# Editing a nanobody against a bacterial nitroreductase

Target, a bacterial nitroreductase: MTAIGWNQKTIEEFHAKQGRGVGPWRDNLLLLTAKGVKSGDEITTPLVFRKDGDHYVVVASKGGAPHHPQWLHNLEANPIVEIELAKDGGTETFKAKAKPIMSGPERDRLYEHLSEVWPGFRDYQQRTERTIPVVVLERVPG

Starting nanobody, numbered sequentially along its chain: QVQLQESGGGLVQAGGSLRLSCAASGNTRALDNPGWYRQAPGKEREFVAAILRSGTTYYADSVKGRFTISRDNAKNTVYLQMNSLKPEDTAVYYCASFAEEYWGQGTQVTVSS

Co-folded model of the target and the binder:
């Protein structure tokens, strides 16, 4: 199976369960949709998240691969993304401004914050030389 | 290329046990955070179990207490011990990698009443 096929199955499970009890991530999964920088097509990626204050936080881990995931690169061209997550018995979809934090104490704090939800992130960081970025998602009107 | 190969499926009476194996070839990161999914006829694929490199385990509620996931890092293999099997456990079981987004071809488990 390809990586695209795996994500598609996770997205289908997310919708069938309205964002709850999905895989080992349970209720800590959101769907991020960003416009592809090369194709212009919208690409949806299921990501582990945690709320931090009024914002949502995800990581660009790609399982500890040596290069950043494509969705992170797509944010450089268009930092406004669409987020879907569980709310009130269904899901909520909204636009958010994505703000990557590439390094430093705030990145480190947030990365550890997410690792409390999915400890696999600690393994991912240990297996790569790149500093895995954290992405802060701030809800925008409309 | 990474390949995940499931084995150990078969036909078993209700109340019986089976042990599934998943061996990875190629990139060892495929088994950093491996797990199992299953798909019964006419149903959506569902999560069964996962085990992190740290040894932390996760289980679907429907199998908790009956199934045990484990790993042998020296053999690059993950196992699913399935006890107290029920007809509703009948499915194709897929080994998956949550780190590399790979999954195998599946192994059939059939539990007769």
């Amino acid at each position: 199976m390809t990586a695209i096929g795996w994500n598609q199955k996770t997205i289908e499970e997310f919708h069938a369960k309205q964002g709850r009890g999905v895989g080992p991530w349970r209720d800590n999964l959101l769907l991020l949709t960003a416009k592809g920088v090369k194709s212009g097509d919208e690409i949806t990626t299921p990501l582990v998240f945690r709320k931090d204050g009024d914002h949502y936080v995800v990581v660009a881990s790609k399982g500890g691969a040596p290069h950043h995931p494509q969705w992170l690169h797509n944010l450089e061209a268009n930092p406004i993304v669409e987020i879907e997550l569980a709310k009130d018995g269904g899901t909520e979809t909204f636009k958010a401004k994505a703000k990557p934090i590439m390094s430093g104490p705030e990145r480190d704090r947030l990365y550890e914050h997410l690792s409390e939800v999915w400890p696999g992130f600690r393994d991912y960081q240990q297996r790569t030389e790149r500093t895995i970025p954290v992405v802060v998602l701030e809800r925008v009107p409309g | 290329q990474v390949q995940l190969q499931e084995s150990g499926g078969g036909l078993v009476q209700a109340g019986g046990s089976l042990r599934l194996s998943c061996a990875a070839s190629g990139n060892t990161r495929a088994l950093d955070n491996p797990g199992w999914y299953r798909q019964a006829p006419g149903k959506e694929r569902e999560f069964v179990a996962a085990i992190l490199r740290s040894g932390t385990t996760y289980y679907a509620d429907s199998v908790k207490g009956r199934f045990t996931i484990s790993r042998d890092n020296a053999k690059n293999t993950v196992y699913l011990q399935m006890n107290s099997l029920k007809p509703e456990d009948t499915a194709v079981y897929y080994c998956a990698s949550f780190a590399e987004e790979y999954w195998g071809q599946g192994t059939q488990v059939t539990v007769s009443s």

All structures and binding effects described here are computed, not measured.

## Round 1: aspartate 32 to glutamate, leucine 52 to glycine, phenylalanine 98 to glycine

Against the parent, here the starting nanobody, these edits give far weaker predicted binding and no reliable pose. In the parent, Asp32 (CDR1) forms a salt bridge with target Arg127, Leu52 (CDR2) lies against target Trp118 and Pro119, and Phe98 (CDR3) meets target Trp6, Pro24 and Trp25. The glycines remove two hydrophobic side chains, a plausible cost, though no edit is isolated. The parent stays.

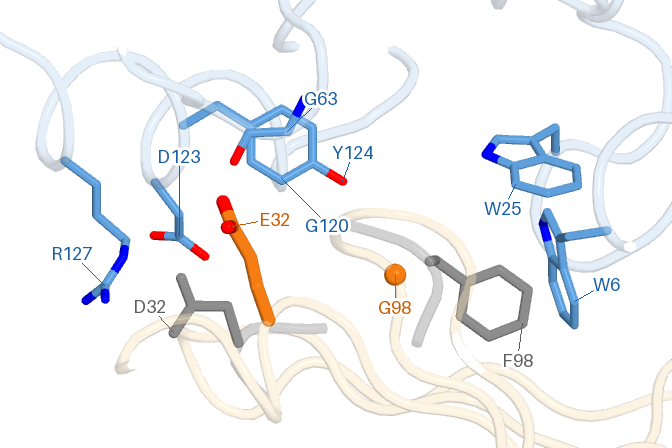
Phenylalanine 98 to glycine and aspartate 32 to glutamate, laid onto the parent's pose near target Trp6, Trp25 and Arg127, with old side chains gray, new ones orange and target residues blue. Here and below, any dashes link polar atoms that lie close in one sampled model; some don't hold up in repeat predictions, and the text doesn't count them.

## Round 2: tyrosine 58 to phenylalanine, serine 97 to phenylalanine

With these edits, the binder is predicted to bind less readily, and its pose is uncertain. Tyr58 (CDR2) had rested on target Pro24 and Trp118, while Ser97 (CDR3) only grazed target Trp6. Either the lost hydroxyl or the added bulk could be responsible. Both edits are dropped.

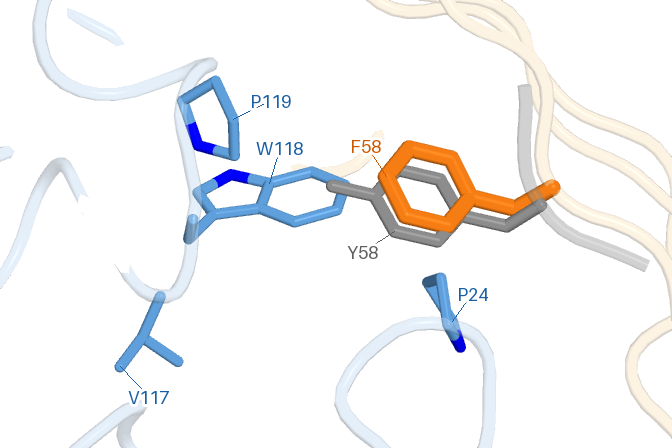
Tyrosine 58 to phenylalanine, beside target Pro24, Val117 and Trp118.

## Round 3: tyrosine 58 to glutamine

Predicted binding after this edit is weaker. Gln58 keeps target Pro24 but loses Trp118, suggesting that a flexible amide replaces the ring poorly. A new salt bridge between binder Arg45 and target Glu13 does not compensate, and Tyr58 stays.

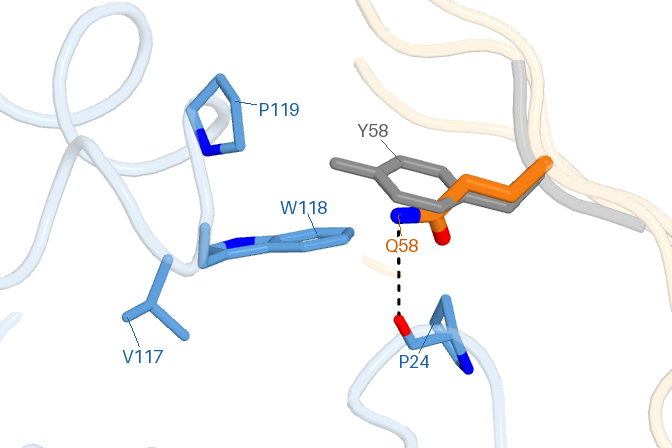
Tyrosine 58 to glutamine, near target Pro24 and Trp118.

## Round 4: arginine 29 to histidine, aspartate 32 to tyrosine

Computed affinity improves after these CDR1 edits. His29 still touches target Arg127, without arginine's like charge. Tyr32 gives up the salt bridge but packs against helical target residues Asp123, Tyr124 and Arg127, and hydrogen-bonds to the Asp123 backbone. Target Arg127 also pairs with binder Glu100 and is no longer close to binder Arg53. Less repulsion and broader packing may both help, and the pair is carried forward.

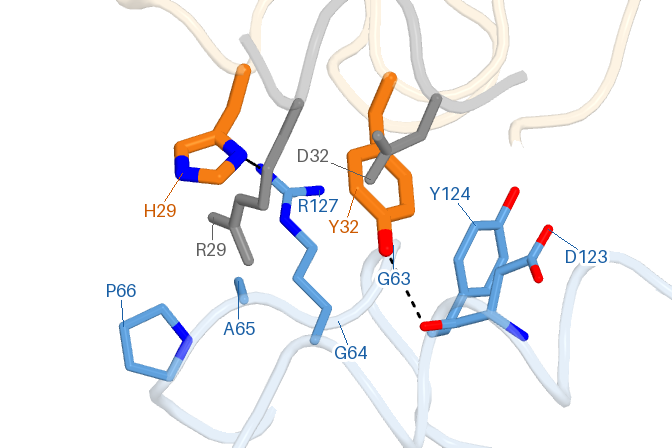
Aspartate 32 to tyrosine and arginine 29 to histidine, with target Asp123, Tyr124 and Arg127.

## Round 5: tyrosine 32 to tryptophan

Under this edit, predicted affinity moves upward. Trp32 loses the hydrogen bond and the contact with target Tyr124 but keeps Asp123 and Arg127, while binder Phe98 gains target Trp118. The broad indole may suit arginine's flat, charged end, although the contacts alone do not explain the gain. This becomes the parent.

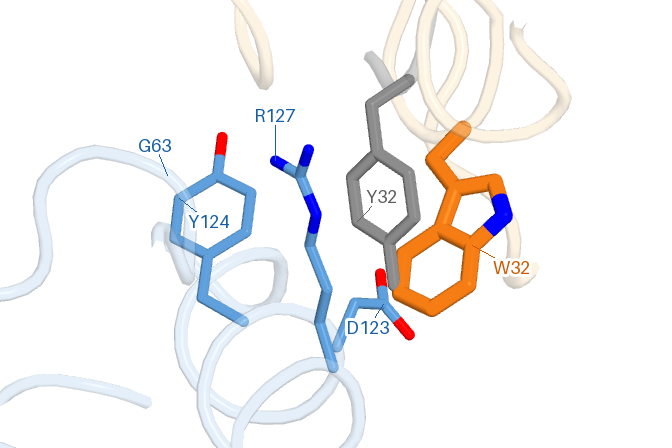
Tyrosine 32 to tryptophan, beside target Asp123 and Arg127.

## Round 6: phenylalanine 98 to leucine

If the binder acquires this edit, the complex is expected to be less stable. Leu98 retains target Trp6, Trp25 and Trp118 but loses Pro24. Although binder Tyr37, Leu52 and Ala99 gain contacts, leucine probably fills this aromatic patch less well than a flat ring. Phe98 stays.

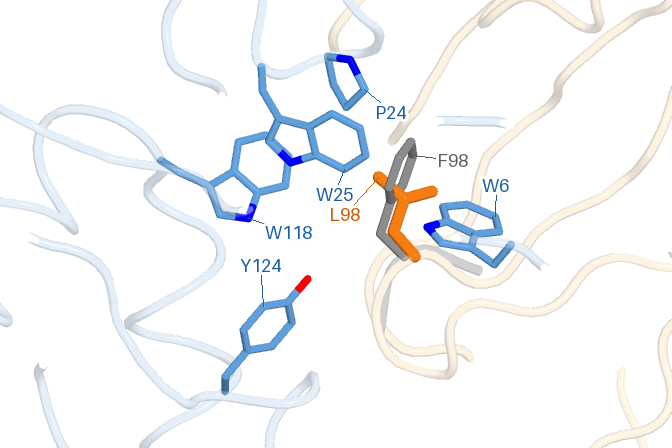
Phenylalanine 98 to leucine, among target Trp6, Pro24, Trp25 and Trp118.

## Round 7: alanine 99 to aspartate

This CDR3 edit and the parent are about equivalent in predicted binding. Ala99 only brushes the target, whereas Asp99 touches and hydrogen-bonds to target Tyr124. The cost of stripping water from a carboxylate may cancel that gain. The edit is not kept.

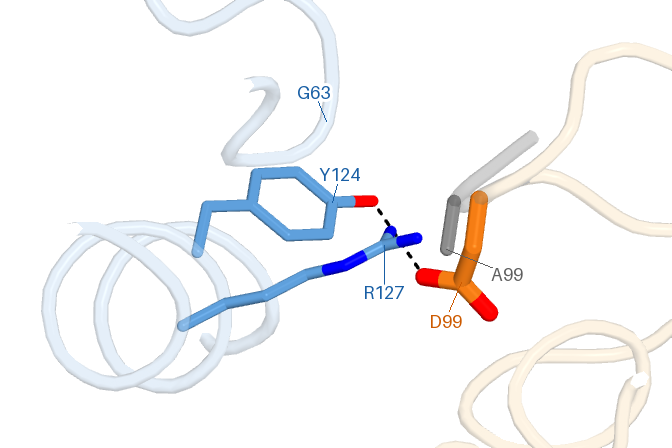
Alanine 99 to aspartate, near target Tyr124 and Arg127.

## Round 8: tryptophan 32 to isoleucine

Carrying this edit, the binder is predicted to bind less readily. Ile32 keeps target Arg127 but loses Asp123. Binder Phe98 also loses target Trp118, while binder Leu52 gains target Gly120. A short, branched side chain seems unable to span this stretch of helix, and Trp32 stays.

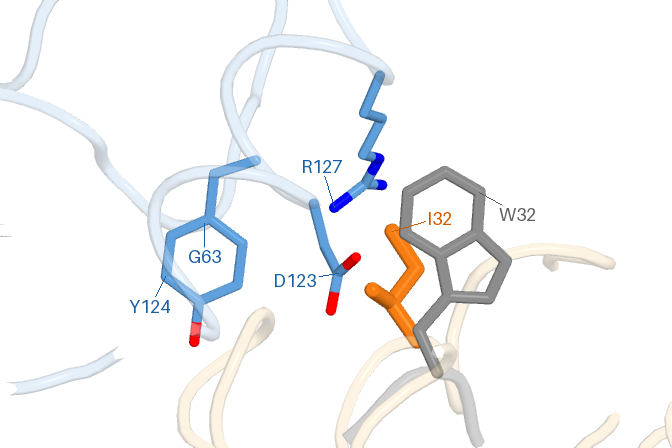
Tryptophan 32 to isoleucine, with target Asp123 and Arg127.

## Round 9: tryptophan 32 to arginine, serine 54 to aspartate, alanine 99 to aspartate

Modelled binding after these edits is stronger. Arg32 forms a salt bridge with target Asp123 and lies against Arg127 despite their like charges. Asp54 (CDR2) grazes target Pro119, where serine had no steady contact. Asp99 hydrogen-bonds to target Tyr124 but sits near the similarly charged Asp123. Binder Tyr58 gains a hydrogen bond to the backbone of target Val117, while binder Glu100 loses its salt bridge.

Asp99 alone made little difference, so Arg32 is a plausible contributor, but its share is not isolated. All three edits enter the parent.

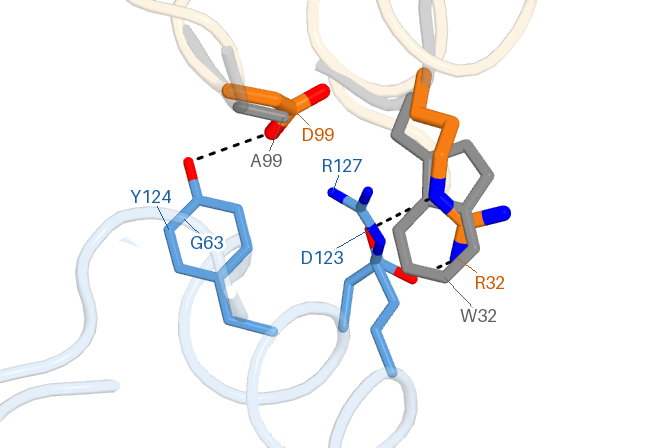
Tryptophan 32 to arginine and alanine 99 to aspartate, near target Asp123, Tyr124 and Arg127.

## Round 10: aspartate 99 to tyrosine

Predicted affinity after this edit is sharply reduced. Tyr99 packs against target Trp6 and Tyr124 but loses the hydrogen bond to the latter. Binder Tyr58 loses its hydrogen bond too, and binder Glu101 leaves target Trp6, although Glu100 regains its salt bridge. Since alanine and aspartate are both tolerated, the ring's bulk may be unsettling the interface. Asp99 stays.

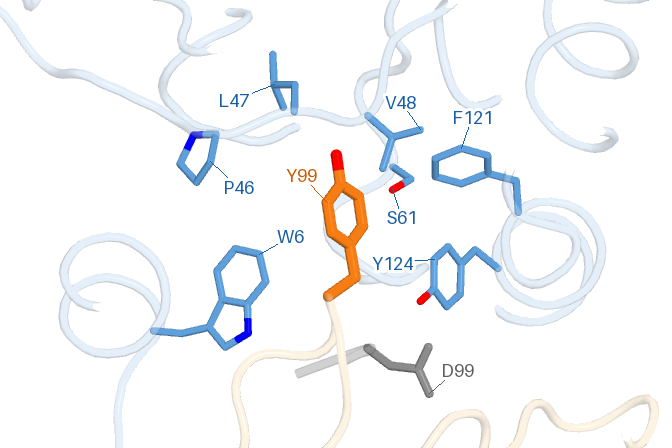
Aspartate 99 to tyrosine, with the old binder laid onto the new pose, near target Trp6 and Tyr124.

## Round 11: arginine 32 to tryptophan, phenylalanine 98 to tryptophan

Under these edits, computed affinity falls steeply, and no dependable pose emerges. Removing Arg32 forfeits its salt bridge to target Asp123. Trp32 served an earlier parent well, so crowding of the target's tryptophans by binder Trp98 is a reasonable but unproven explanation. Neither edit is kept.

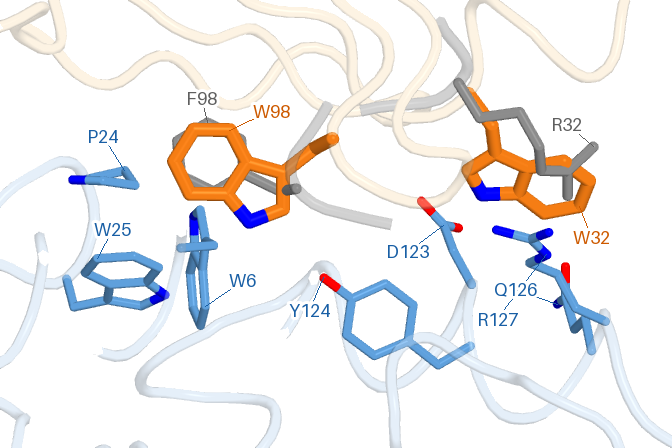
Phenylalanine 98 to tryptophan and arginine 32 to tryptophan, with target Trp6, Trp25, Asp123 and Arg127.

## Round 12: threonine 56 to leucine, serine 97 to threonine, phenylalanine 98 to proline

Should the binder acquire these edits, the modelled complex will be far less stable, with no trustworthy pose. Thr56 (CDR2) and Ser97 had only skimmed target Pro119 and Trp6, respectively. Pro98 removes a well-packed ring and constrains the CDR3 backbone, making it the likeliest cause, though not an isolated one. The parent stays.

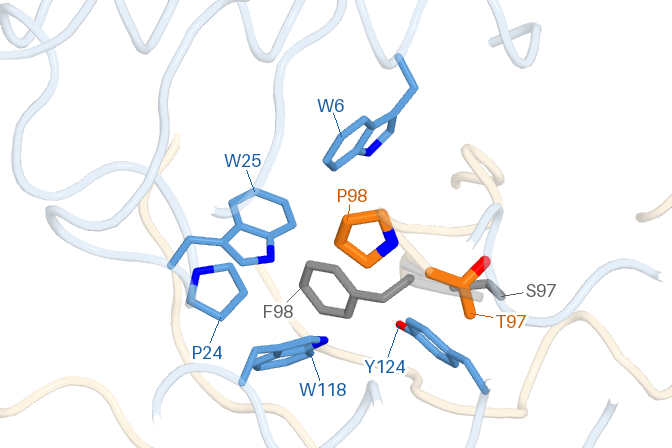
Phenylalanine 98 to proline and serine 97 to threonine, near target Trp6, Pro24 and Trp25.

## Round 13: asparagine 33 to tyrosine, aspartate 54 to glutamate

Compared with the parent, this pair gives much weaker predicted binding and an unresolved pose. Asn33 (CDR1) had hydrogen-bonded to target Asp123, whereas Asp54 made only a glancing contact. A bulky ring might disrupt that close polar pairing, but the edits cannot be separated. Both are dropped.

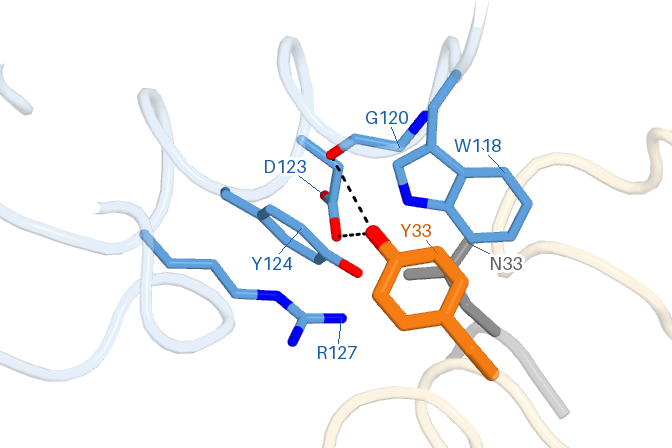
Asparagine 33 to tyrosine, near target Gly120, Asp123 and Tyr124.

## Round 14: tyrosine 58 to methionine, phenylalanine 98 to tyrosine, aspartate 99 to glutamate

So edited, the binder is expected to bind far less readily. Met58 keeps target Pro24 and Trp118 but loses the hydrogen bond to Val117. Tyr98 holds target Trp6 and Trp25 but loses Pro24 and Trp118, perhaps because its hydroxyl fits poorly. Glu99 preserves the bond to target Tyr124. The losses may add up, and the parent stays.

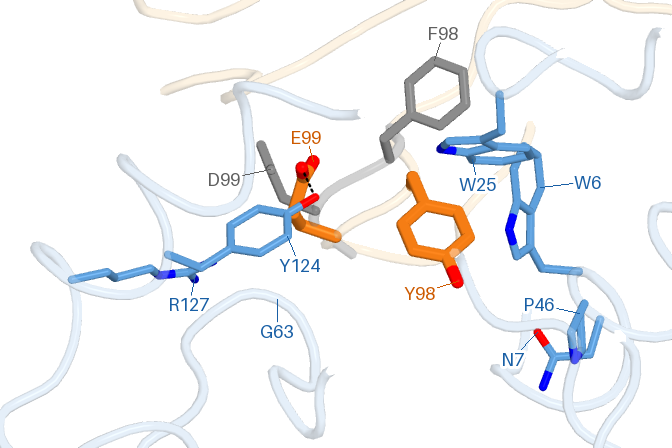
Phenylalanine 98 to tyrosine and aspartate 99 to glutamate, with target Trp6, Trp25 and Tyr124.

## Round 15: leucine 52 to phenylalanine, tyrosine 58 to leucine, phenylalanine 98 to leucine

Predicted binding after these edits is much weaker. The pose shifts, and Phe52 adds target Gly120 to its contacts, but Leu58 scarcely reaches the target and Leu98 loses target Trp6 and Trp25. The salt bridge from binder Arg32 breaks, while binder Asp54 forms one with target Arg122. The new contacts apparently cannot replace two anchoring rings, and the edits are dropped.

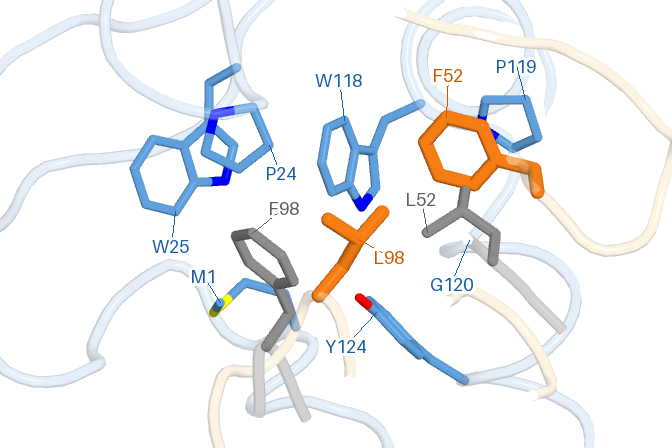
Phenylalanine 98 to leucine and leucine 52 to phenylalanine, near target Pro24, Trp118 and Pro119.

## Round 16: tyrosine 58 to asparagine

Computed affinity after this edit is greatly reduced. Asn58 touches target Pro24 and Arg26 but loses Trp118 and the hydrogen bond to Val117. Binder Asp61 also loses its salt bridge to target Arg26, though Glu100 regains its own. As with glutamine, an amide seems a poor substitute for the ring, and Tyr58 stays.

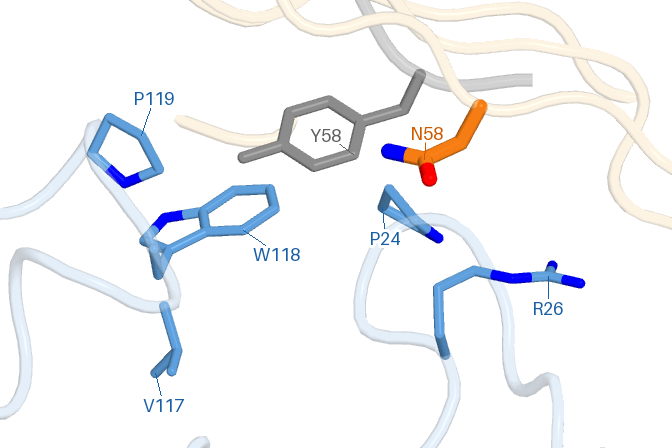
Tyrosine 58 to asparagine, beside target Pro24, Arg26, Val117 and Trp118.

## The resulting design

The best design comes from round 9 and differs from the start by His29, Arg32, Asp54 and Asp99. It is predicted to bind far more strongly than the start, with a confidently modelled interface.

Final sequence: QVQLQESGGGLVQAGGSLRLSCAASGNTHALRNPGWYRQAPGKEREFVAAILRDGTTYYADSVKGRFTISRDNAKNTVYLQMNSLKPEDTAVYYCASFDEEYWGQGTQVTVSS

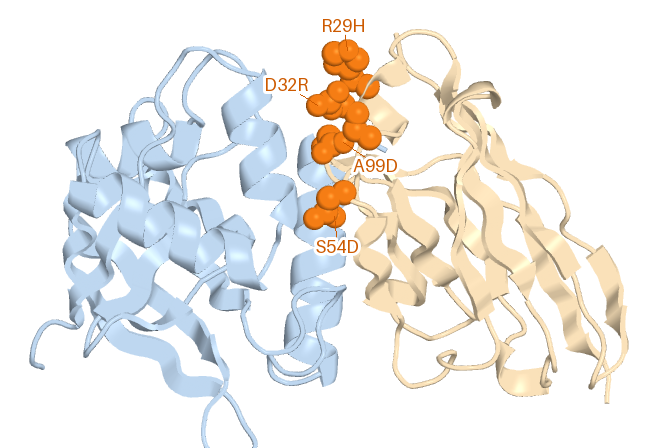
The final complex, with the target pale blue, the binder pale orange and side chains that differ from the start as orange spheres.

## What this target wants from a binder

The predictions favor two aromatic anchors on the binder. Phe98 sits among target Trp6, Pro24, Trp25 and Trp118, while Tyr58 covers target Pro24 and Trp118 and hydrogen-bonds to the Val117 backbone. Every variant that replaces either fares worse, though only leucine at 98 and the amides at 58 are tested alone. Binder Leu52, Phe47 and Trp103 supply further hydrophobic packing.

At binder position 32, the predictions favor a long or broad side chain that reaches both target Asp123 and Arg127. Tryptophan outperforms tyrosine and isoleucine, and arginine features in the best design, where binder Asn33 and Arg53 also engage target Asp123. Position 99 suits a small residue such as alanine or aspartate.

The changes to avoid, by these predictions, are removing either anchor ring, placing a short branched residue at 32 and adding a bulky ring at 99.